# Side-chain replacements in an antibody Fv against an ArpU family regulator

The target was an ArpU family transcriptional regulator from Lactobacillaceae: MMRLDPPDNREVDYSKTRNNVTNWFDTEYSKYQRLANIPVISSVRLSLAPKGTASANSVEDMNVNRANAKQVLEFVEAVINSLGDYKPFLEARYIKKLQTWQIEERLGFGHSQTQTRIRKACALFAQTMDMTAGTQLTAYKD

The starting design was an antibody Fv: VH: QVQLVQSGAEVKKPGSSVKVSCKASGGSFFLATIHWVRQAPGQGLEWIGRIATLYDRTNYNQKFKGRATITADKSTSTAYMELSSLRSEDTAVYYCAREEFTTIGLIQYWGQGTLVTVSS VL: QIQLTQSPSSLSASVGDRVTITCSASSSVSYIYWYQQKPGKAPKAWIYYTSNLQSGVPSRFSGSGSGTDYTLTISSLQPEDFATYYCQQHYSYTPTFGGGTKVEIK

Predicted structure:
């Protein structure tokens, strides 16, 4: 199992960190998912489109944004895959969006252990994202 | 396919600054983590710092904090490392290197190196 | 910050010999990465996630270990293996390198 220590001596606030991770998946990750799924529009189809639709430069921008978003999604997958035994908890909570009782049943842990493992998964995810992508997801206690 | 090309060798006087450039091609610079590593003559590798370009975050080896500044220009796919208050001990080959995003922690692609010589 | 101590600092061995290089971490790490560097050249990524060989690395190389103790092994040393080998750990915000092990062919 991979374990990452915090960048300084402060204690991780697991509850606040989990909230930050949840918000990041709900906002930034969702944004990249939408951008990655924008349909490809060729210049041939643009020449047939009614006035007011995307131009060739706008199509190039959409294709670049889609490719960048796909790379962000691949990067997030690599981060999740690096979490060892905590990977299934993060996937279940944020990728498959299972309810807690479904996670408990699927992974075979009680409610308290499931919540503890989700919080730990979030902390590991946050620390890795902060280190590799430059996010500020990890929160610390005062 | 990922290539990192660094600026040329420099000779500097003590007390001055140097700014080394690192132009990246291949791969997505927008999602790059660019490390800077130096190697004094006959010595090992020493990590200086890095920049993660997605959210523009830098981290520095404490030894260089206050003297090193790492930046990136996404429009030119170029990273920079500036080291100020140079001393003779800063004579080294300076490398930029890219961490591959699909293999967490691996500093996979290395530039050719830039020799910085600090002499009076 | 995690310190990596490589041993030996240098070694001399004959073609065909089995060579083992160690890397000891000051505290437990998840993975060790290895780099090969020849004189006058940039380091090359060699082994990642402790035991996975980079593309083009000969199968005579292997990596193993866990916790604080890691090794790189060359099962049958070849003349092209003359180089300095560095271990590296990826800690949250401060990667560190070992001091290097110079391998010389007798």
């Amino acid at each position: 199992m991979m374990r990452l220590d915090p960048p300084d001596n402060r204690e991780v606030d697991y509850s606040k960190t989990r909230n930050n991770v949840t918000n990041w998946f709900d906002t930034e990750y969702s944004k990249y998912q939408r951008l990655a799924n924008i349909p490809v529009i060729s210049s041939v189809r643009l020449s047939l489109a009614p006035k007011g639709t995307a131009s060739a430069n706008s199509v190039e921008d959409m294709n670049v944004n889609r490719a960048n978003a796909k790379q962000v999604l691949e990067f997030v997958e690599a981060v999740i895959n690096s979490l060892g035994d905590y990977k299934p908890f993060l996937e279940a909570r944020y990728i498959k969006k299972l309810q807690t009782w479904q996670i408990e049943e699927r992974l075979g842990f009680g409610h308290s252990q499931t919540q503890t493992r989700i919080r730990k998964a979030c902390a590991l995810f946050a620390q890795t994202m902060d280190m590799t992508a430059g996010t500020q997801l990890t929160a610390y206690k005062d | 396919q990922v290539q990192l090309v660094q600026s040329g060798a420099e000779v500097k006087k003590p007390g001055s600054s140097v700014k080394v450039s690192c132009k990246a091609s291949g791969g997505s610079f927008f999602l790059a983590t660019i490390h800077w590593v130096r190697q004094a003559p006959g010595q090992g590798l020493e990590w200086i710092g890095r920049i993660a370009t997605l959210y523009d975050r830098t981290n520095y080896n404490q030894k260089f904090k206050g003297r090193a500044t790492i930046t990136a220009d996404k429009s030119t796919s170029t990273a920079y490392m500036e080291l100020s208050s140079l001393r003779s001990e800063d004579t080294a080959v300076y490398y930029c290197a890219r961490e591959e995003f699909t293999t967490i922690g691996l500093i996979q692609y290395w530039g050719q190196g830039t020799l910085v010589t600090v002499s009076s | 910050q995690i310190q990596l101590t490589q041993s030996p600092s240098s070694l001399s061995a004959s073609v065909g010999d089995r060579v083992t290089i160690t890397c000891s971490a000051s505290s437990s790490v998840s993975y060790i990465y290895w780099y090969q560097q020849k004189p006058g050249k940039a380091p090359k990524a060699w082994i990642y996630y402790t035991s996975n060989l980079q593309s083009g690395v000969p199968s005579r190389f292997s990596g193993s270990g866990s916790g604080t103790d890691y090794t790189l092994t060359i099962s049958s040393l070849q003349p092209e293996d003359f180089a300095t080998y560095y271990c590296q750990q990826h800690y949250s915000y401060t990667p560190t390198f070992g001091g290097g092990t110079k391998v010389e062919i007798k």

Numbering runs sequentially along each chain and follows no antibody scheme. Antibody residues are marked VH or VL, and unmarked residues belong to the target. Nothing here was measured: the structures were predicted, and each change was judged by how the prediction model scored the interface.

The site included a helical face bearing Asn68, Gln71, Val72 and Phe75, which met CDR-H1. A second helical stretch, Asp130 to Ala133, and the loop after it were contacted by CDR-H2, CDR-H3 and CDR-L3. CDR-H2 also reached Trp24 and Glu28, while CDR-L1 lay against the target's N-terminal loop. Each trial was made from, and compared with, the baseline, meaning the best design up to that point.

Trial 1. The first replacement was VH Leu31 to Ile in CDR-H1, where the leucine lay against Gln71 and Phe75. The variant was far superior by the score and became the baseline. Isoleucine touched the same residues, and VH Ser28 now also packed against Gln71. Branching nearer the backbone may have suited this helical face, although such similar contacts hardly explain so large a gain.

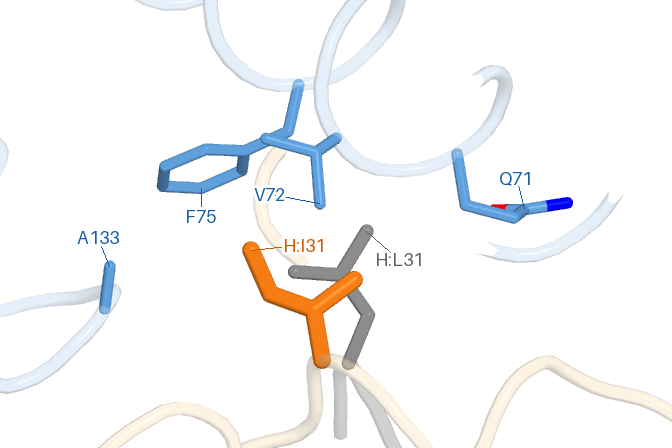
VH Leu31 to Ile, with the old side chain in gray, the new one in orange, and target Gln71, Val72, Phe75 and Ala133 in blue. Each close-up shows one of several predicted models, with close polar atoms joined by dashes; the text goes by what most predictions agree on, which may be fewer bonds.

Trial 2. VH Ile31 to Val was paired with VL Pro95 to Tyr in CDR-L3. The isoleucine had touched Gln71 and Phe75, while the proline had no consistent contact. By the score the pair was superior, and both replacements were carried forward. Valine sat against Val72 and Phe75, the tyrosine and VH Arg50 packed against Met131, and VH Leu54 reached Val72 and Ala133. Fuller coverage of nonpolar surface probably helped, but neither replacement can be credited alone.

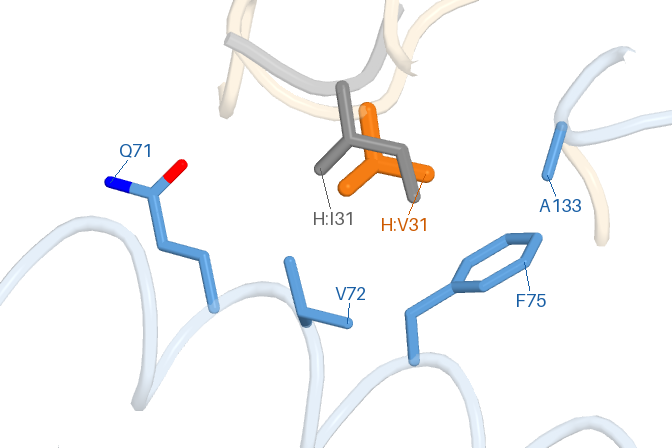
VH Ile31 to Val, beside target Gln71, Val72, Phe75 and Ala133.

Trial 3. This trial combined VH Ile104 to Val in CDR-H3 with VL Tyr91 to Lys in CDR-L3. The isoleucine had contacted Met2, Met131 and Thr132; the tyrosine had rested on Asp5 and hydrogen-bonded to Asn9. The result was inferior to the baseline. Valine exchanged Thr132 for Leu4, and lysine stayed by Asp5 without bonding to Asn9. Two CDR-H2 residues also lost contacts. Any attraction between lysine and aspartate apparently failed to offset these losses.

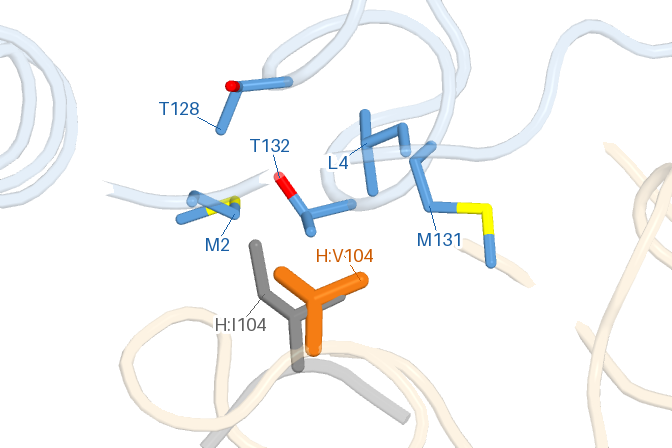
VH Ile104 to Val, with target Met2, Leu4, Met131 and Thr132.

Trial 4. VH Leu54 to Val shortened a CDR-H2 side chain that spanned Val72 and Ala133. The score placed this variant far below the baseline. Valine reached only Ala133, and VH Arg50 no longer packed against Met131. Leucine's extra length probably let it bridge the two helical stretches of the site.

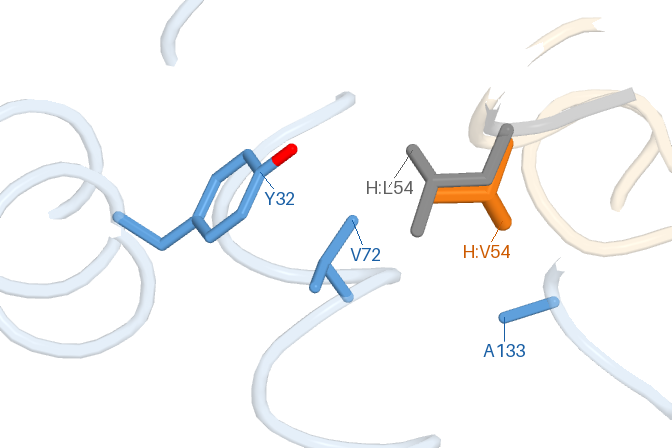
VH Leu54 to Val, near target Tyr32, Val72 and Ala133.

Trial 5. VH Val31 to Ile came with VL Tyr95 to Phe. The valine had touched Val72 and Phe75, and the tyrosine Met131. This combination proved inferior. Isoleucine added Gln71 to its contacts, but phenylalanine had no lasting hold on the target, and VH Leu54, VH Tyr55 and VH Phe101 each lost an interaction. The tyrosine hydroxyl may have helped position its ring, though the trial did not isolate that effect.

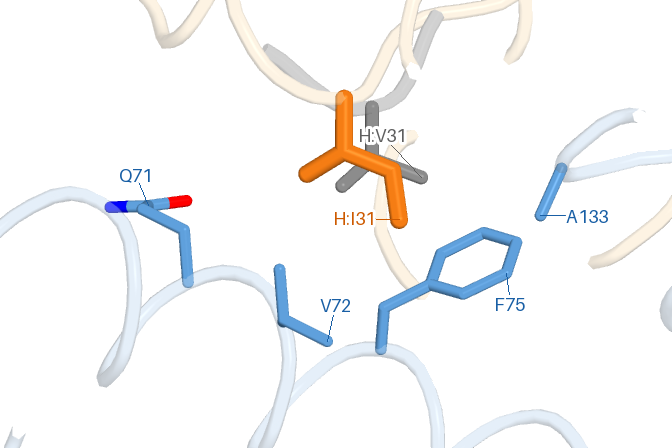
VH Val31 to Ile, with target Gln71, Val72 and Phe75.

Trial 6. VH Tyr55 to Phe removed a hydroxyl from CDR-H2. The tyrosine had hydrogen-bonded to Trp24 and Glu28, lain along Gly134 and Thr135, and shared a backbone hydrogen bond with Ala133. The variant was far inferior by the score. Phenylalanine rested against Ala133 and Thr135 but made none of those bonds, suggesting that the hydroxyl anchored this residue through its polar partners.

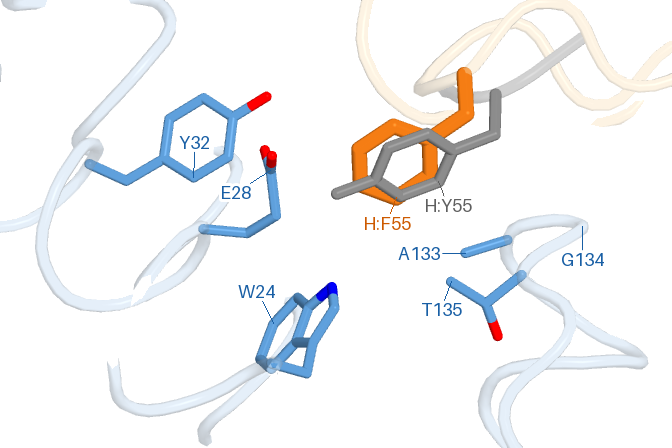
VH Tyr55 to Phe, among target Trp24, Glu28, Ala133 and Thr135.

Trial 7. VH Tyr55 to Val put a small branched side chain in place of the ring that linked Trp24 and Glu28 with the Gly134 loop. It scored as inferior, and the baseline stood. Valine touched only Gly134 and could not supply the side-chain hydrogen bonds, a likely reason for the decline. Contacts shifted elsewhere, but they did not clearly explain why valine cost less than phenylalanine.

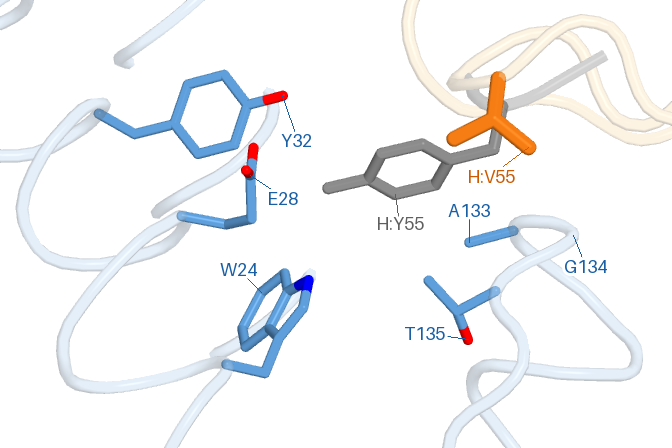
VH Tyr55 to Val, with target Trp24, Glu28 and Gly134.

Trial 8. VH Arg50 to Lys conserved the charge of a CDR-H2 residue that both packed against Met131 and hydrogen-bonded to its backbone. Lysine was inferior by the score. It kept the bond but lost the packing, and VH Phe101 lost touch with Val79. Arginine's broad, flat guanidinium group probably offered a contact surface that an amine could not match.

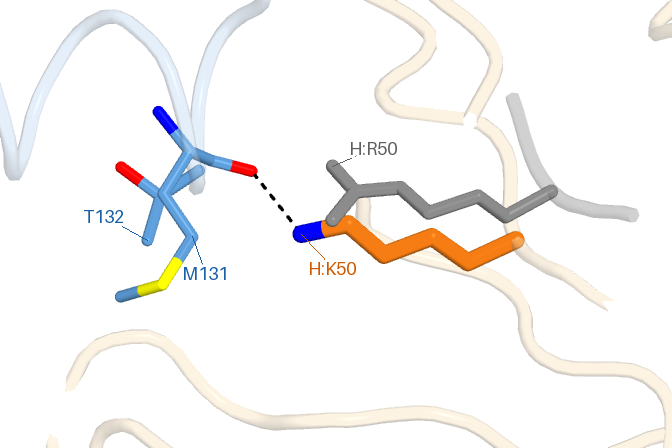
VH Arg50 to Lys, beside target Met131 and Thr132.

Trial 9. VH Thr102 to Glu in CDR-H3 accompanied VL His90 to Leu in CDR-L3. The threonine had no regular target partner, and the histidine had touched Met131. The score was superior, so this design became the baseline. Leucine stayed against Met131, glutamate made no persistent contact, and VH Thr33, VH Ile104 and VL Tyr93 each gave up an interaction. A nonpolar neighbor may have suited methionine better, but the contacts did not explain the gain or show which replacement caused it.

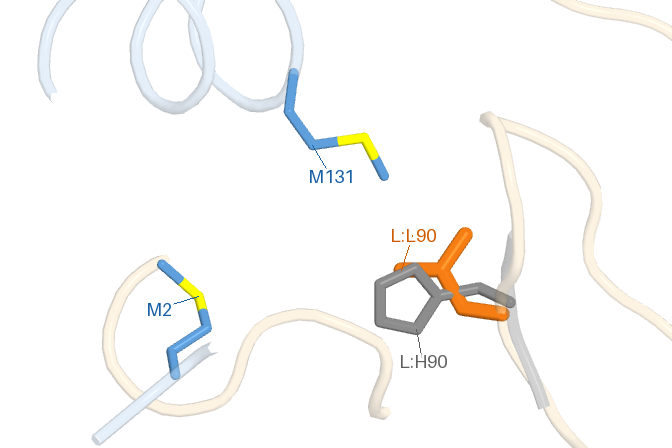
VL His90 to Leu, near target Met2 and Met131.

Trial 10. The replacements were VH Ser28 to His in CDR-H1 and VH Ile104 to Asn. The serine had hydrogen-bonded to Gln71, and the isoleucine had lain against Met2 and Thr132. The score was essentially unchanged, and neither was kept. Histidine packed against Gln71, which now bonded to the backbone of VH Phe30, while asparagine retained only Met2. One hydrogen bond to Gln71 may have stood in for the other.

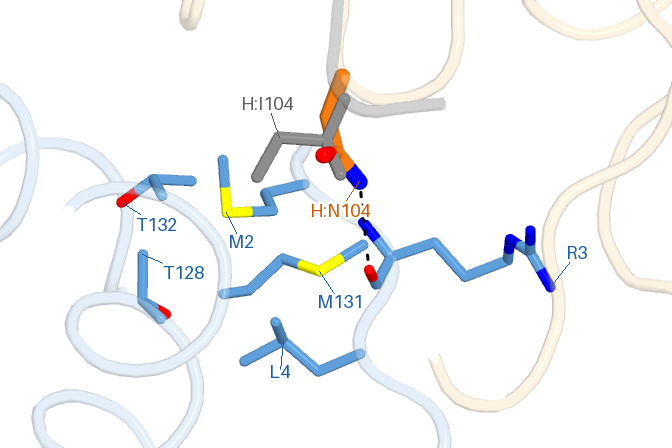
VH Ile104 to Asn, with target Met2, Met131 and Thr132.

Trial 11. VH Ser28 to His was next combined with VH Ala52 to Leu in CDR-H2. The old residues had bonded to Gln71 and touched Ala133, respectively. This variant came out about level with the baseline, which was retained. Histidine again lay against Gln71, and leucine spread across Thr132, Ala133 and Gly134. However, VH Leu54 lost Val72 and Ala133, and VH Tyr55 lost its backbone bond. The larger side chain may have gained contacts at its neighbors' expense.

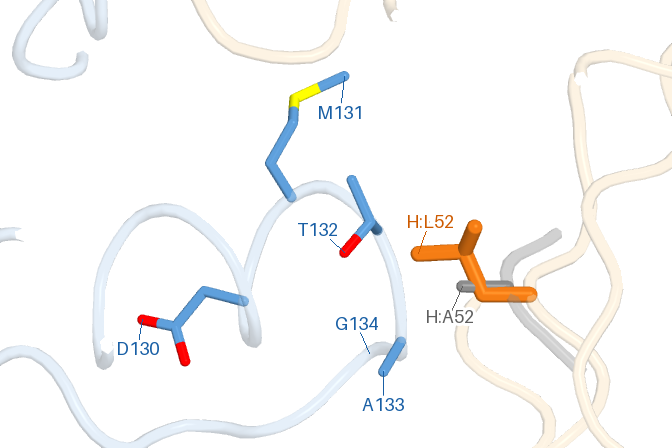
VH Ala52 to Leu, alongside target Thr132, Ala133 and Gly134.

Trial 12. VH Phe30 to Ser and VH Val31 to Met altered adjacent CDR-H1 positions. The phenylalanine had covered Asn68 and Val72, and the valine Val72 and Phe75. Together the replacements were far inferior. Serine only grazed Gln71 and Phe75, and methionine kept Phe75 alone. VH Ser28 lost its bond to Gln71, and VH Tyr55 bonded to Tyr32 in place of Trp24 and Glu28. Losing the packing around Val72 may have let the antibody shift on the site.

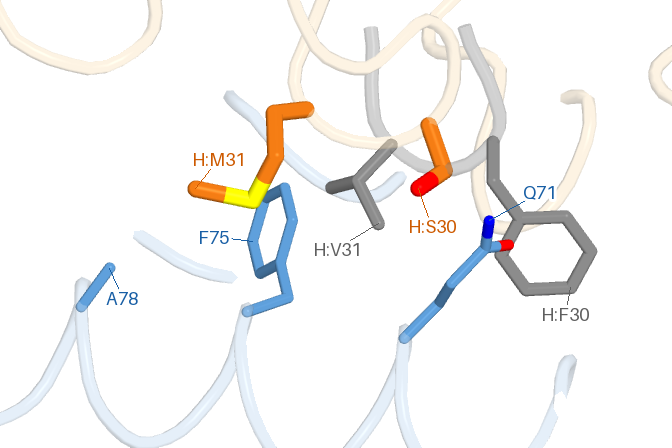
VH Phe30 to Ser and VH Val31 to Met, with the old binder laid onto the new pose beside target Gln71, Phe75 and Ala78.

Trial 13. VH Phe101 to Ser in CDR-H3 was tried with VL Ser92 to Phe in CDR-L3. The old phenylalanine had contacted Phe75, Ala78, Val79, Ser82, Thr128 and Thr132, whereas the old serine had merely brushed Asp5 through Asp8. The score hardly moved, and the baseline stayed. VH Ser101 had no stable contact, but VL Phe92 lay across Asp5, Pro6 and Pro7, and CDR-L1 gained hydrogen bonds with Arg3. These N-terminal gains may have balanced the missing VH ring and contacts lost by VL Tyr91 and VL Tyr95.

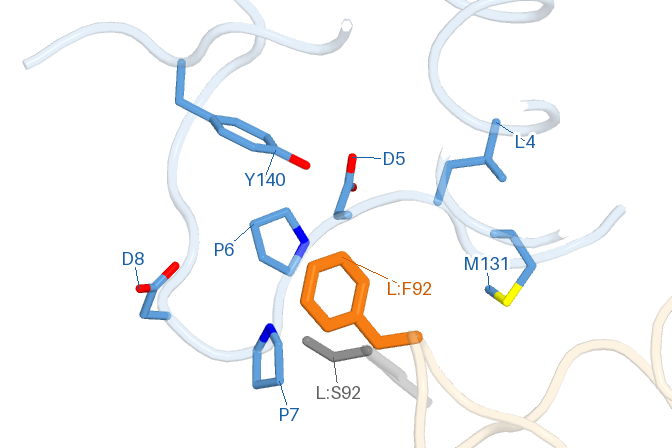
VL Ser92 to Phe, with target Asp5, Pro6, Pro7 and Asp8.

Trial 14. VH Arg50 to Tyr and VH Arg57 to Gln removed two positive charges from CDR-H2. The first arginine had packed against Met131 and bonded to its backbone; the second had touched Gly134 and bonded to the Thr135 backbone. By the score, the design was inferior. Tyrosine scarcely reached Met131, and glutamine kept only Gly134. The missing hydrogen bonds to the target's backbone were a plausible cause, although the share of each replacement remained unknown.

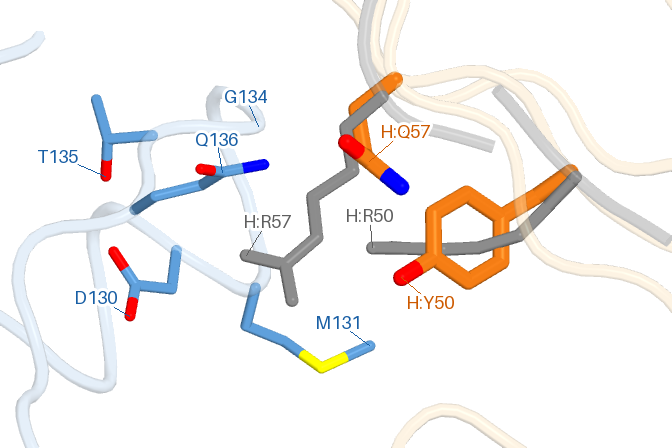
VH Arg57 to Gln and VH Arg50 to Tyr, near target Met131, Gly134 and Thr135.

Trial 15. VH Ser28 to Ile was joined by VL Ser92 to Thr. The VH serine had bonded to Gln71, and the VL serine had skimmed Asp5 through Asp8. An inferior score left the baseline in place. Isoleucine rested on Gln71 and threonine on Pro7. The lost Gln71 bond may have mattered because, unlike in the variants carrying VH His28, no backbone bond appeared in its place.

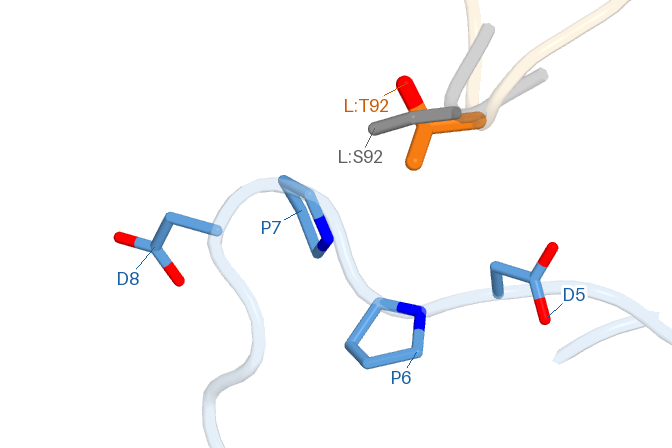
VL Ser92 to Thr, beside target Asp5, Pro6, Pro7 and Asp8.

Trial 16. VH Tyr55 to His placed a smaller, polar ring where tyrosine had bonded to Trp24, Glu28 and the Ala133 backbone. Histidine was inferior by the score. It preserved the backbone bond and the packing along Gly134 and Thr135, but engaged neither Trp24 nor Glu28. It was probably too short to reach them.

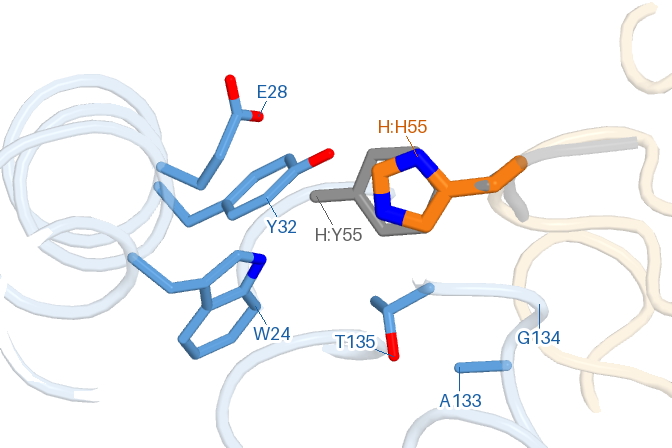
VH Tyr55 to His, with target Trp24, Glu28, Ala133, Gly134 and Thr135.

The best design overall came from trial 9: VH: QVQLVQSGAEVKKPGSSVKVSCKASGGSFFVATIHWVRQAPGQGLEWIGRIATLYDRTNYNQKFKGRATITADKSTSTAYMELSSLRSEDTAVYYCAREEFETIGLIQYWGQGTLVTVSS VL: QIQLTQSPSSLSASVGDRVTITCSASSSVSYIYWYQQKPGKAPKAWIYYTSNLQSGVPSRFSGSGSGTDYTLTISSLQPEDFATYYCQQLYSYTYTFGGGTKVEIK

It differed from the start by VH Leu31 to Val, VH Thr102 to Glu, VL His90 to Leu and VL Pro95 to Tyr. It was far superior to the start by the score, and its interface was predicted with confidence, although whether it binds is unknown.

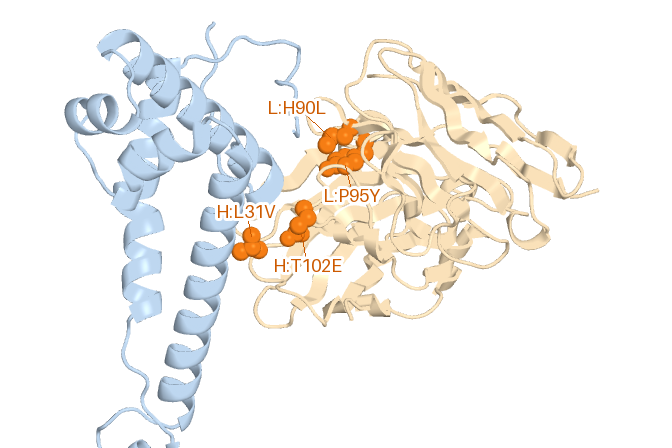
The whole final complex, with the target in pale blue, the antibody in pale orange and the side chains that differ from the start as orange spheres.

Against this target, the predictions favored nonpolar coverage of the Val72 and Phe75 face, with a β-branched residue at VH 31, a leucine at VH 54 long enough to span Val72 and Ala133, and probably the ring of VH Phe30. They also favored specific polar anchors. VH Tyr55, which reached Trp24 and Glu28, was superior to every alternative tried, and VH Arg50 both bonded to and packed against Met131. On the weaker evidence of paired replacements, they favored VL Leu90 and VL Tyr95 around Met131, along with hydrogen bonds to Gln71, Asn9 and the Thr135 backbone.

The changes to avoid, by these predictions, were shortening VH Leu54, replacing VH Tyr55 or VH Arg50 even with a close chemical relative, and stripping CDR-H1 of its packing around Val72. Added bulk at VH 52 or VL 92 brought new contacts but no net gain in the combinations tried, where other contacts were lost.